Nanobody design against a Streptomyces anti-sigma factor antagonist

The target was an anti-sigma factor antagonist from Streptomyces, possibly a single domain of the protein, and the binder was a 125-residue nanobody.

Target sequence: MGTTADLSQGYRVIRATGELDILTTPLLAGKLAEAQRGNRIPYLVADLTDVTFMDCTALGPLCTTRARCLDRTGWLRLVYSGRAVGLLLRAVDLTGAFPRYATVDAARQGVASAGCH

Starting nanobody: QVQLVETGGGLVQTGGSLRLSCKASGRGFSILKMGWFRQAPGKERDFVAKIAWIGGITTYADSVKGRFTISRDNASNMVYLLMNNLKPEDTAVYYCAALVQPPGRPLVNVDFDYWGQGTQVTVSS

Modelled complex:
Amino acid sequence: MGTTADLSQGYRVIRATGELDILTTPLLAGKLAEAQRGNRIPYLVADLTDVTFMDCTALGPLCTTRARCLDRTGWLRLVYSGRAVGLLLRAVDLTGAFPRYATVDAARQGVASAGCH
Amino acid sequence: QVQLVETGGGLVQTGGSLRLSCKASGRGFSILKMGWFRQAPGKERDFVAKIAWIGGITTYADSVKGRFTISRDNASNMVYLLMNNLKPEDTAVYYCAALVQPPGRPLVNVDFDYWGQGTQVTVSS
Repeated sequence: MGTTADLSQGYRVIRATGELDILTTPLLAGKLAEAQRGNRIPYLVADLTDVTFMDCTALGPLCTTRARCLDRTGWLRLVYSGRAVGLLLRAVDLTGAFPRYATVDAARQGVASAGCH
Repeated sequence: QVQLVETGGGLVQTGGSLRLSCKASGRGFSILKMGWFRQAPGKERDFVAKIAWIGGITTYADSVKGRFTISRDNASNMVYLLMNNLKPEDTAVYYCAALVQPPGRPLVNVDFDYWGQGTQVTVSS
């Protein structure tokens, strides 16, 4: 699983690839915590487009990060397209908290994708 | 495999209260959500309440909002349904349900996969 962050644009992007499970989730959690460090209002995009598998271990850090961002008047938005992330979020009733964004640019603008398939 | 066992049903007067409990037991699973359904004689099984395991978000059927409260104890794999201000129309067999994810395997649906045996709740006039 790989992750990246882009801190140059007033919002930060954390990119994950591959499998998000108990072995890889600590890396994601660390990058999310690092991305919200400092006095800036945290505007974070987690780009999960290339995540091929996700189990419930990744949900904790995502929920914790979202709550921290909201507490500081920021946000955490997720980019995903595959069924791995979408089905899990639906199964735990988190699609309201994590609406689907089709691209990083859409997430930056707050333009969520309509409907689910 | 997961087994769900409900307890706490019984007979109660209109306006009374009951608390249902359900324990999920078994091996090799992570709970994603749990919920309660009910089935009155001659009717289809109706949704009552559900709770997401990780985030704790609750959802209720309109007919029970404000009267019923679902809660969970993640450490013991228990879900509860506190039913207040019971009415005769709440009479039904109440079923516990769960959706689980086996470790390392992708989720294939979002429907509840496992069901308990049911516990009878009877609300007398």

The site on the target comprised helical residues C56, L59, G60, L87, L88, R90, A91 and V92, and loop residues I22, F53, M54, D55, D93 and L94. Numbering runs sequentially along each chain, with no antibody scheme applied. All structures and effects described here were predicted by computer, and none was measured.

Each step changed the nanobody and was compared with the baseline, the best design up to that point. Residues below belong to the nanobody unless marked as the target's.

1. L107->I was predicted to be neutral. In CDR3, leucine had rested against target L87, and isoleucine reached both L87 and L88. The isomers appeared to suit this hydrophobic patch about equally, and the baseline kept leucine.

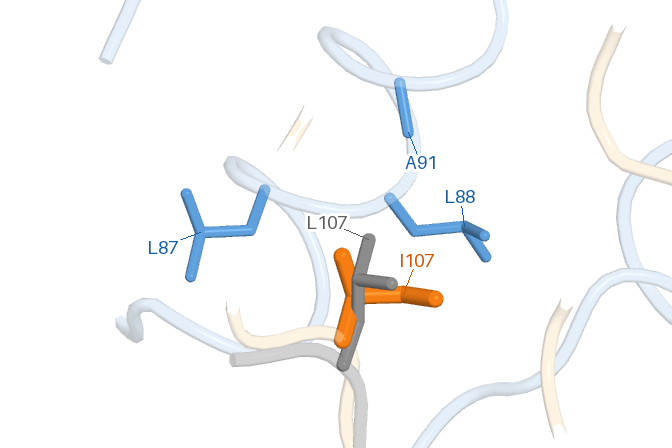
L107->I beside target L87, L88 and A91, with the old side chain gray, the new one orange and target residues blue. The close-ups each come from a single predicted structure, whose polar contacts are dashed; a bond that most other predictions lack is treated as absent in the text.

2. With L32->F + K50->R + L107->T, the modelled interaction got weaker. L32 in CDR1 had lain against target L88 and V92, K50 in CDR2 had grazed target D93, and L107 had met target L87. The variant could not be placed reliably and was dropped. Added bulk at 32 or lost hydrophobic surface at 107 may have contributed.

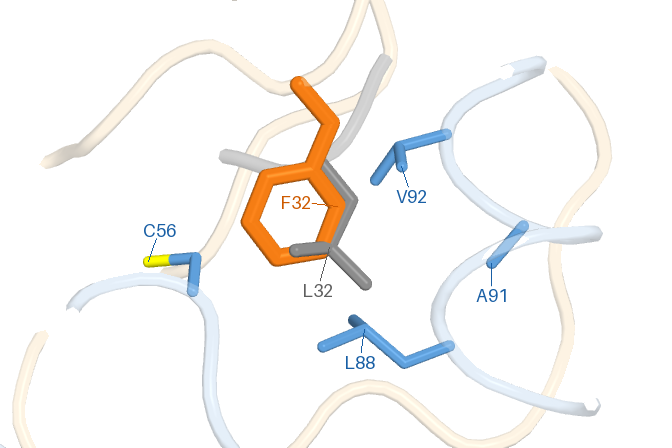
L32->F with target C56, L88, A91 and V92.

3. S30->E + R105->G was predicted to be deleterious and was set aside. S30 in CDR1 had only brushed target C56, as had R105 in CDR3 with target F53. The variant's position was uncertain, and such marginal contacts did not explain the loss.

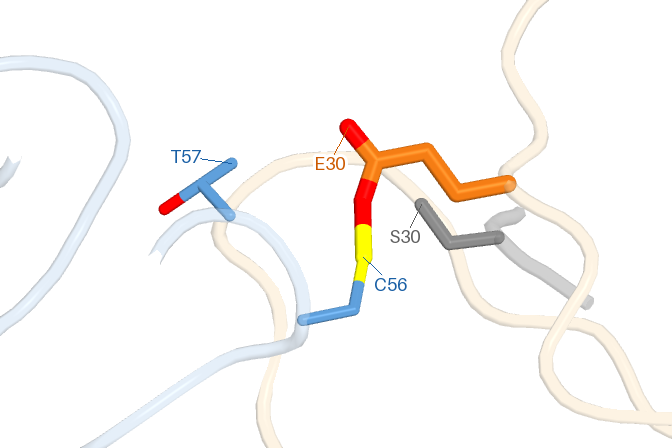
S30->E near target C56 and T57.

4. N109->G left the modelled interaction essentially unchanged. This CDR3 asparagine had no consistent partner, and glycine came just within reach of target L87. The amide seemed dispensable, but the baseline stayed as it was.

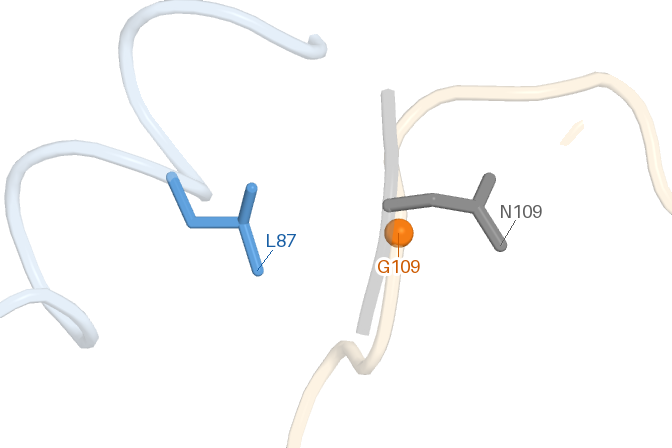
N109->G near target L87.

5. I57->W + G104->S weakened the modelled interaction. I57 in CDR2 had leaned on target D93, while G104 in CDR3 had skimmed target F53. No dependable binding geometry emerged, and the pair was discarded. Both changes added volume, which either position might have lacked room for.

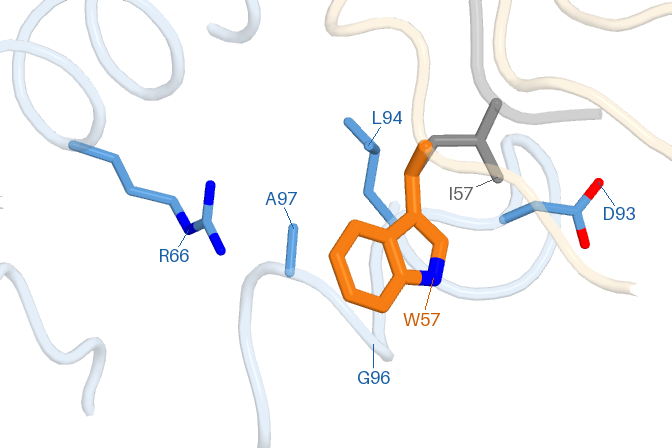
I57->W among target R66, D93, L94, G96 and A97.

6. The modelled interaction got stronger with I54->V + Q101->M + P103->Y, which became the baseline. The smaller valine in CDR2 kept the contact with target L59. In CDR3, Q101 had lain against target D55, and methionine extended this to target F53, whose ring would suit a flexible, nonpolar chain. Position 103 had no stable contact before or after. Methionine offered the most visible explanation, though it was not tested alone.

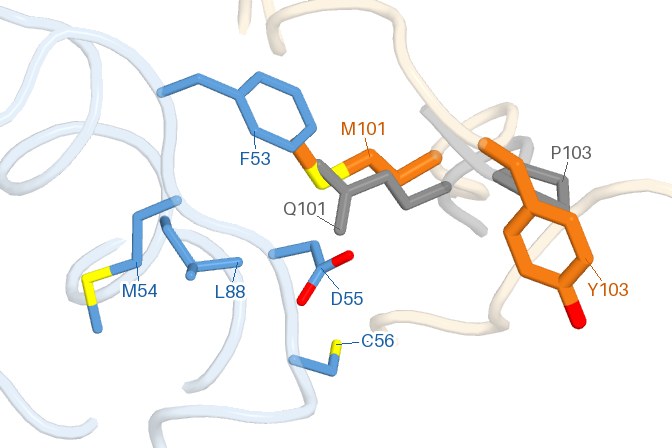
Q101->M + P103->Y with target F53, M54, D55, C56 and L88.

7. K33->R + G104->L was predicted to be strongly deleterious and was rejected. K33 in CDR1 had been in light contact with target A91, and G104 with target F53. The variant had no trustworthy placement. This second replacement of G104 suggested that the loop needed glycine's small size or backbone freedom, although the bulkier arginine could also have been responsible.

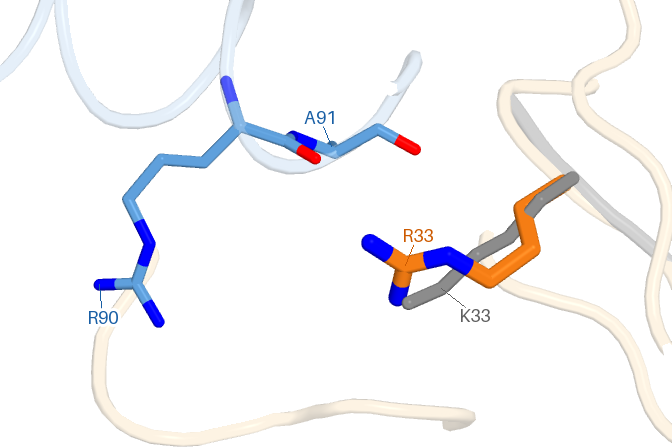
K33->R near target R90 and A91, with the variant overlaid on the earlier design's pose.

8. A52->T was predicted to be beneficial and was carried forward. Alanine in CDR2 had touched target V92, whereas threonine lay against both V92 and D93. With a methyl and a hydroxyl, threonine plausibly suited this boundary between nonpolar and acidic surface. Here the gain could be assigned to a single change.

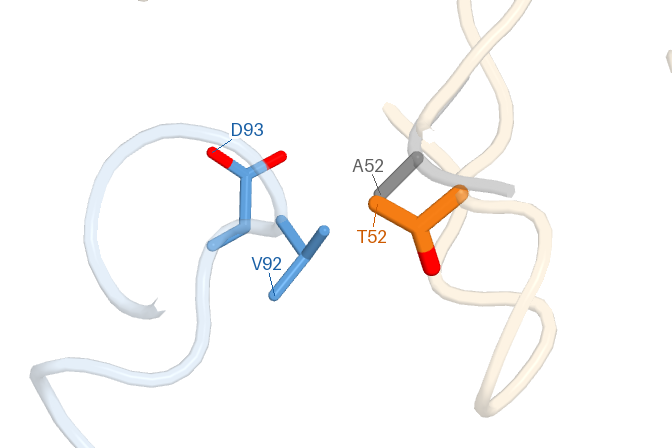
A52->T beside target V92 and D93.

9. I57->T + M101->F + L107->Y made the modelled interaction much weaker. Three contact residues were replaced together: I57 against target D93 and L94, M101 against target F53 and D55, and L107 against target L87. The variant was not docked with any certainty and was abandoned. Rigid rings may have fitted poorly where aliphatic chains had sat, and threonine offered less nonpolar surface at 57.

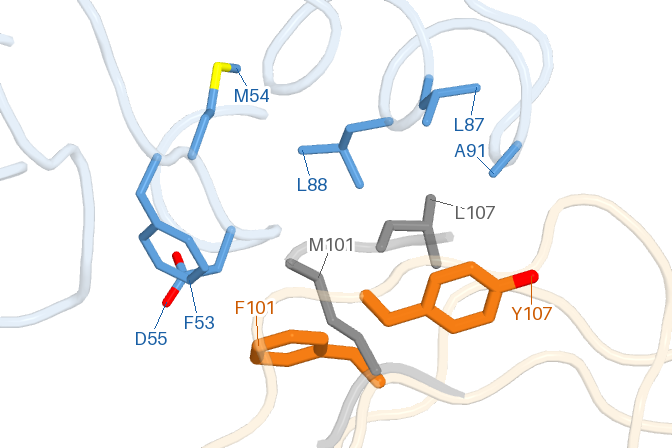
M101->F + L107->Y, overlaid on the earlier design's pose, with target F53, D55, L87 and L88.

10. P102->Y + L107->I + N109->G strengthened the modelled interaction and entered the baseline. I107 again added target L88 to the L87 contact, while positions 102 and 109 had no lasting partner before or after. The unchanged P106 settled against target F53. Since the changes at 107 and 109 had each been neutral in the starting design, the gain may have come from reshaping CDR3, through Y102 or the combination.

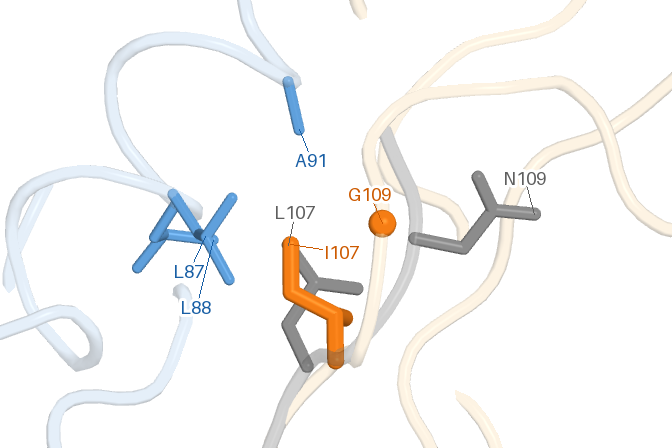
L107->I + N109->G near target L87, L88 and A91.

11. For Y103->A + G104->E + V108->P, the predicted effect was strongly deleterious. These CDR3 residues had made only glancing contacts, with target I22, F53 and L87 respectively. The variant's orientation was unresolved, and it was not kept. Removing a glycine and adding a proline both restrict a backbone, so a distorted loop was one possible cause.

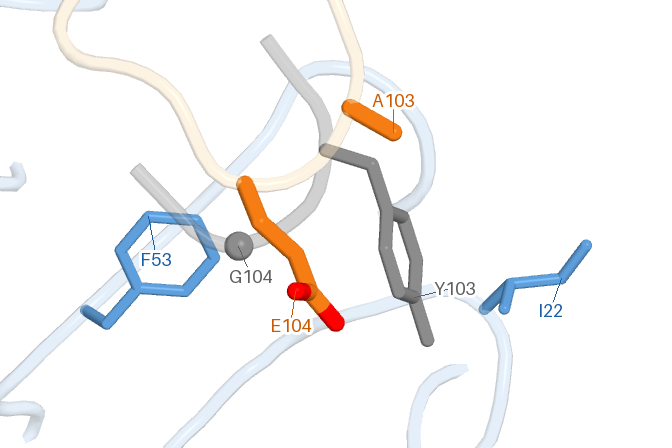
G104->E + Y103->A near target I22 and F53.

12. The modelled interaction became far weaker after L99->E + V108->I, and the baseline stood. In CDR3, L99 had been at the fringe of target A91, and V108 at that of target L87. No reliable complex was obtained. A carboxylate beside nonpolar surface could have been costly, but the extra bulk at 108 was not ruled out.

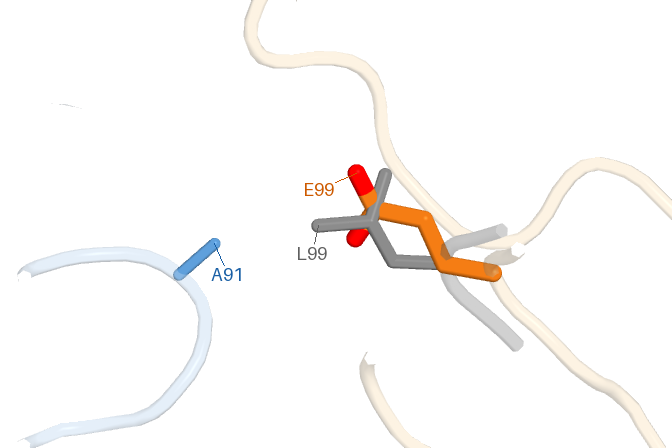
L99->E near target A91.

13. G55->A + R105->L was predicted to be beneficial, and both changes were adopted. In CDR2, alanine brushed target L94, where glycine had had no regular contact. Leucine at 105 grazed target F53 as arginine had, putting a nonpolar group in place of a charge near the ring. The unchanged K33 gained a hydrogen bond to the backbone of target A91, so part of the benefit may have been indirect.

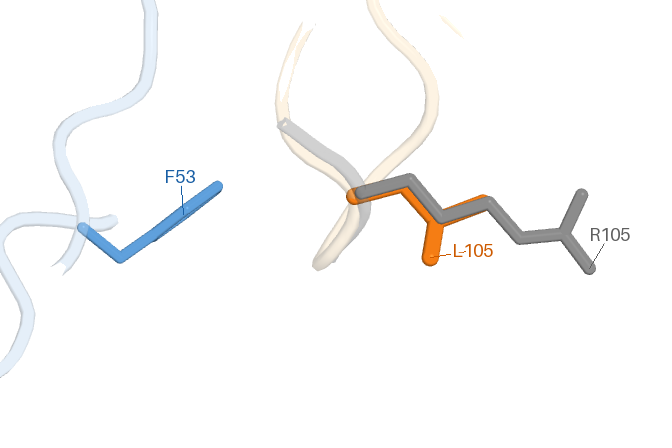
R105->L beside target F53.

14. S30->I + P106->L + G109->L sharply weakened the modelled interaction. P106 had sat against target F53, while S30 and G109 had just reached target C56 and L87 respectively. The variant lacked a credible placement and was dropped. Proline rings stack well on aromatics and stiffen loops, so losing P106 might have outweighed any added hydrophobic surface.

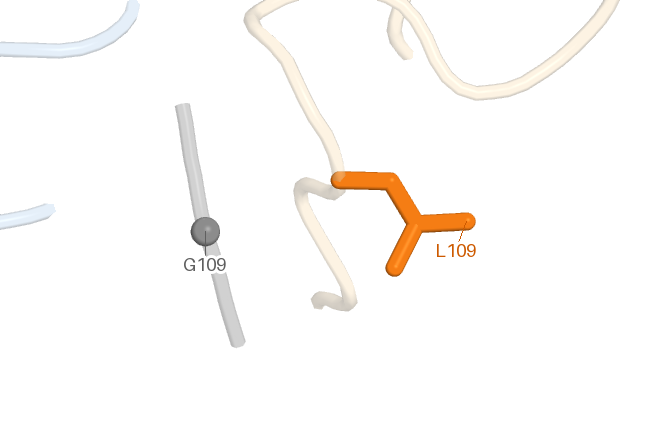
G109->L, with the variant overlaid on the earlier design's pose.

15. Y103->H + V108->P was predicted to be highly deleterious and was discarded. The original residues had lightly touched target I22 and L87 respectively, and the new arrangement was uncertain. As in step 11, loss of Y103 coincided with proline at 108, so their effects could not be separated.

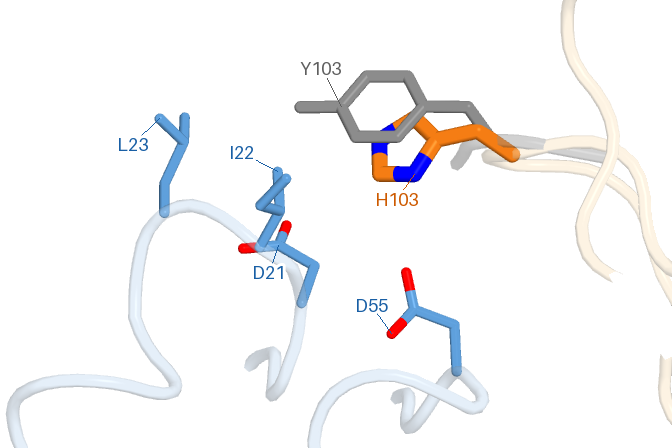
Y103->H near target D21, I22, L23 and D55.

16. With I57->R + Y103->R + I107->F, the modelled interaction got much weaker, leaving the baseline in place. I57 had contacted target D93, Y103 had skimmed target I22, and I107 had covered target L87 and L88. Arginine might have paired with the nearby aspartate, but the variant could not be positioned well enough to tell. As in step 9, a ring at 107 may have been too large.

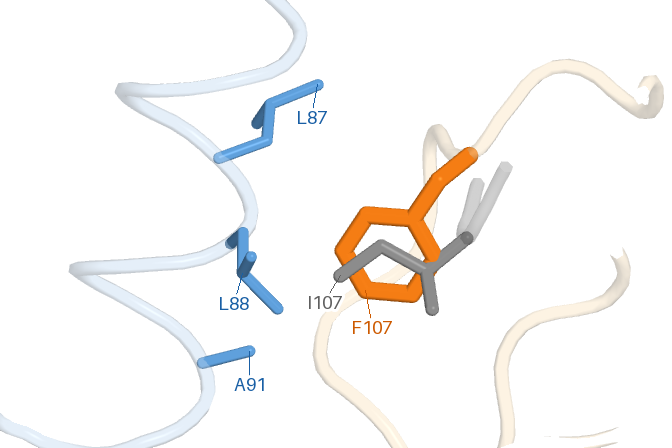
I107->F with target L87, L88 and A91.

17. A large predicted weakening followed T52->A + M101->F + I107->L, which was rejected. The two reversions removed T52 from target V92 and D93 and I107 from target L87 and L88, while phenylalanine replaced the methionine on target F53 and D55. No convincing complex was modelled. Undoing step 8 probably contributed, and the ring at 101 was again a suspect.

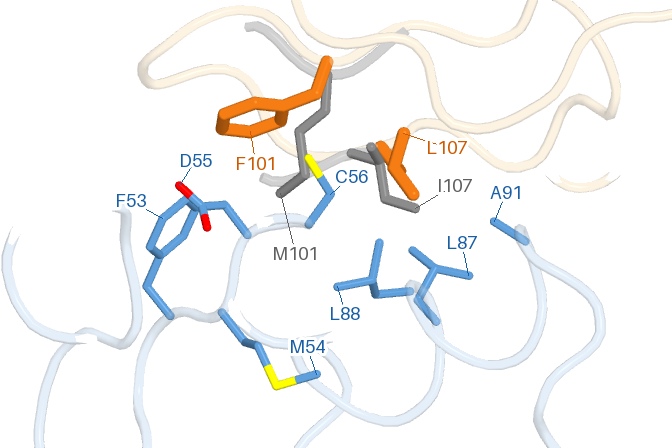
M101->F + I107->L, overlaid on the earlier design's pose, with target F53, D55, L87 and L88.

18. L32->F alone was predicted to be strongly deleterious and was not retained. Leucine had nestled against target L88 and V92, and with phenylalanine the nanobody had no well-defined position. Both residues are hydrophobic, so size or shape was the likely problem, as it may have been in step 2.

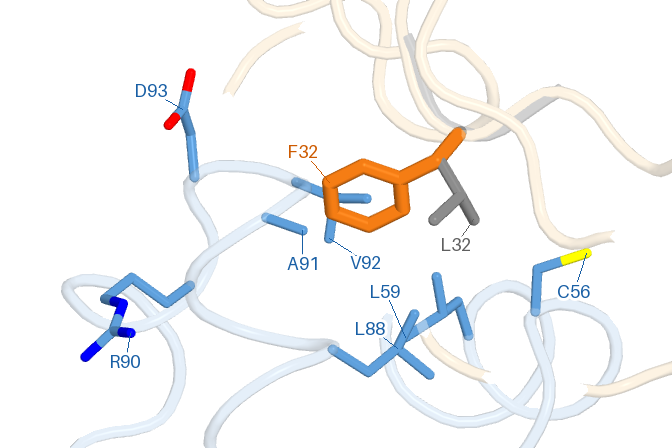
L32->F, overlaid on the earlier design's pose, among target C56, L59, L88, A91 and V92.

The best design was the baseline from step 13, carrying A52->T + I54->V + G55->A + Q101->M + P102->Y + P103->Y + R105->L + L107->I + N109->G. Its modelled interaction was far stronger than that of the starting nanobody, and its interface was predicted with confidence.

Final nanobody: QVQLVETGGGLVQTGGSLRLSCKASGRGFSILKMGWFRQAPGKERDFVAKITWVAGITTYADSVKGRFTISRDNASNMVYLLMNNLKPEDTAVYYCAALVMYYGLPIVGVDFDYWGQGTQVTVSS

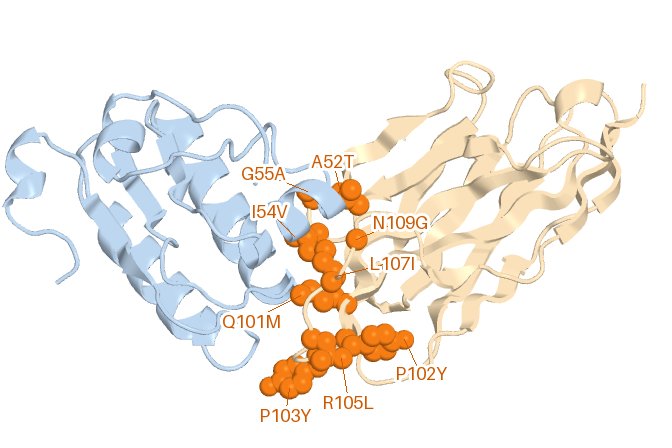
The final complex, with the target pale blue, the nanobody pale orange and side chains that differ from the start as orange spheres.

The predictions favored moderately sized aliphatic side chains over the target's helices: L32 on target L88 and V92, V54 on target L59, I107 on target L87 and L88, and V110 on target L87, R90 and A91. On the neighboring loop, they favored flexible M101 against target F53 and D55, with P106 also against F53. Around target D93, small polar T52 and nonpolar I57 supplied close contact, and K50 formed a salt bridge. K33 donated a hydrogen bond to the backbone of target A91.

The clearest single-change evidence favored threonine over alanine at 52 and argued against phenylalanine at 32. Less certainly, because these changes always came with others, the predictions disfavored aromatic rings at 101 and 107, a charge at 99, and replacement of I57, G104, P106 or V108. Overall, they favored a close nonpolar fit with a few polar anchors and gave little support to extra bulk at the central contacts.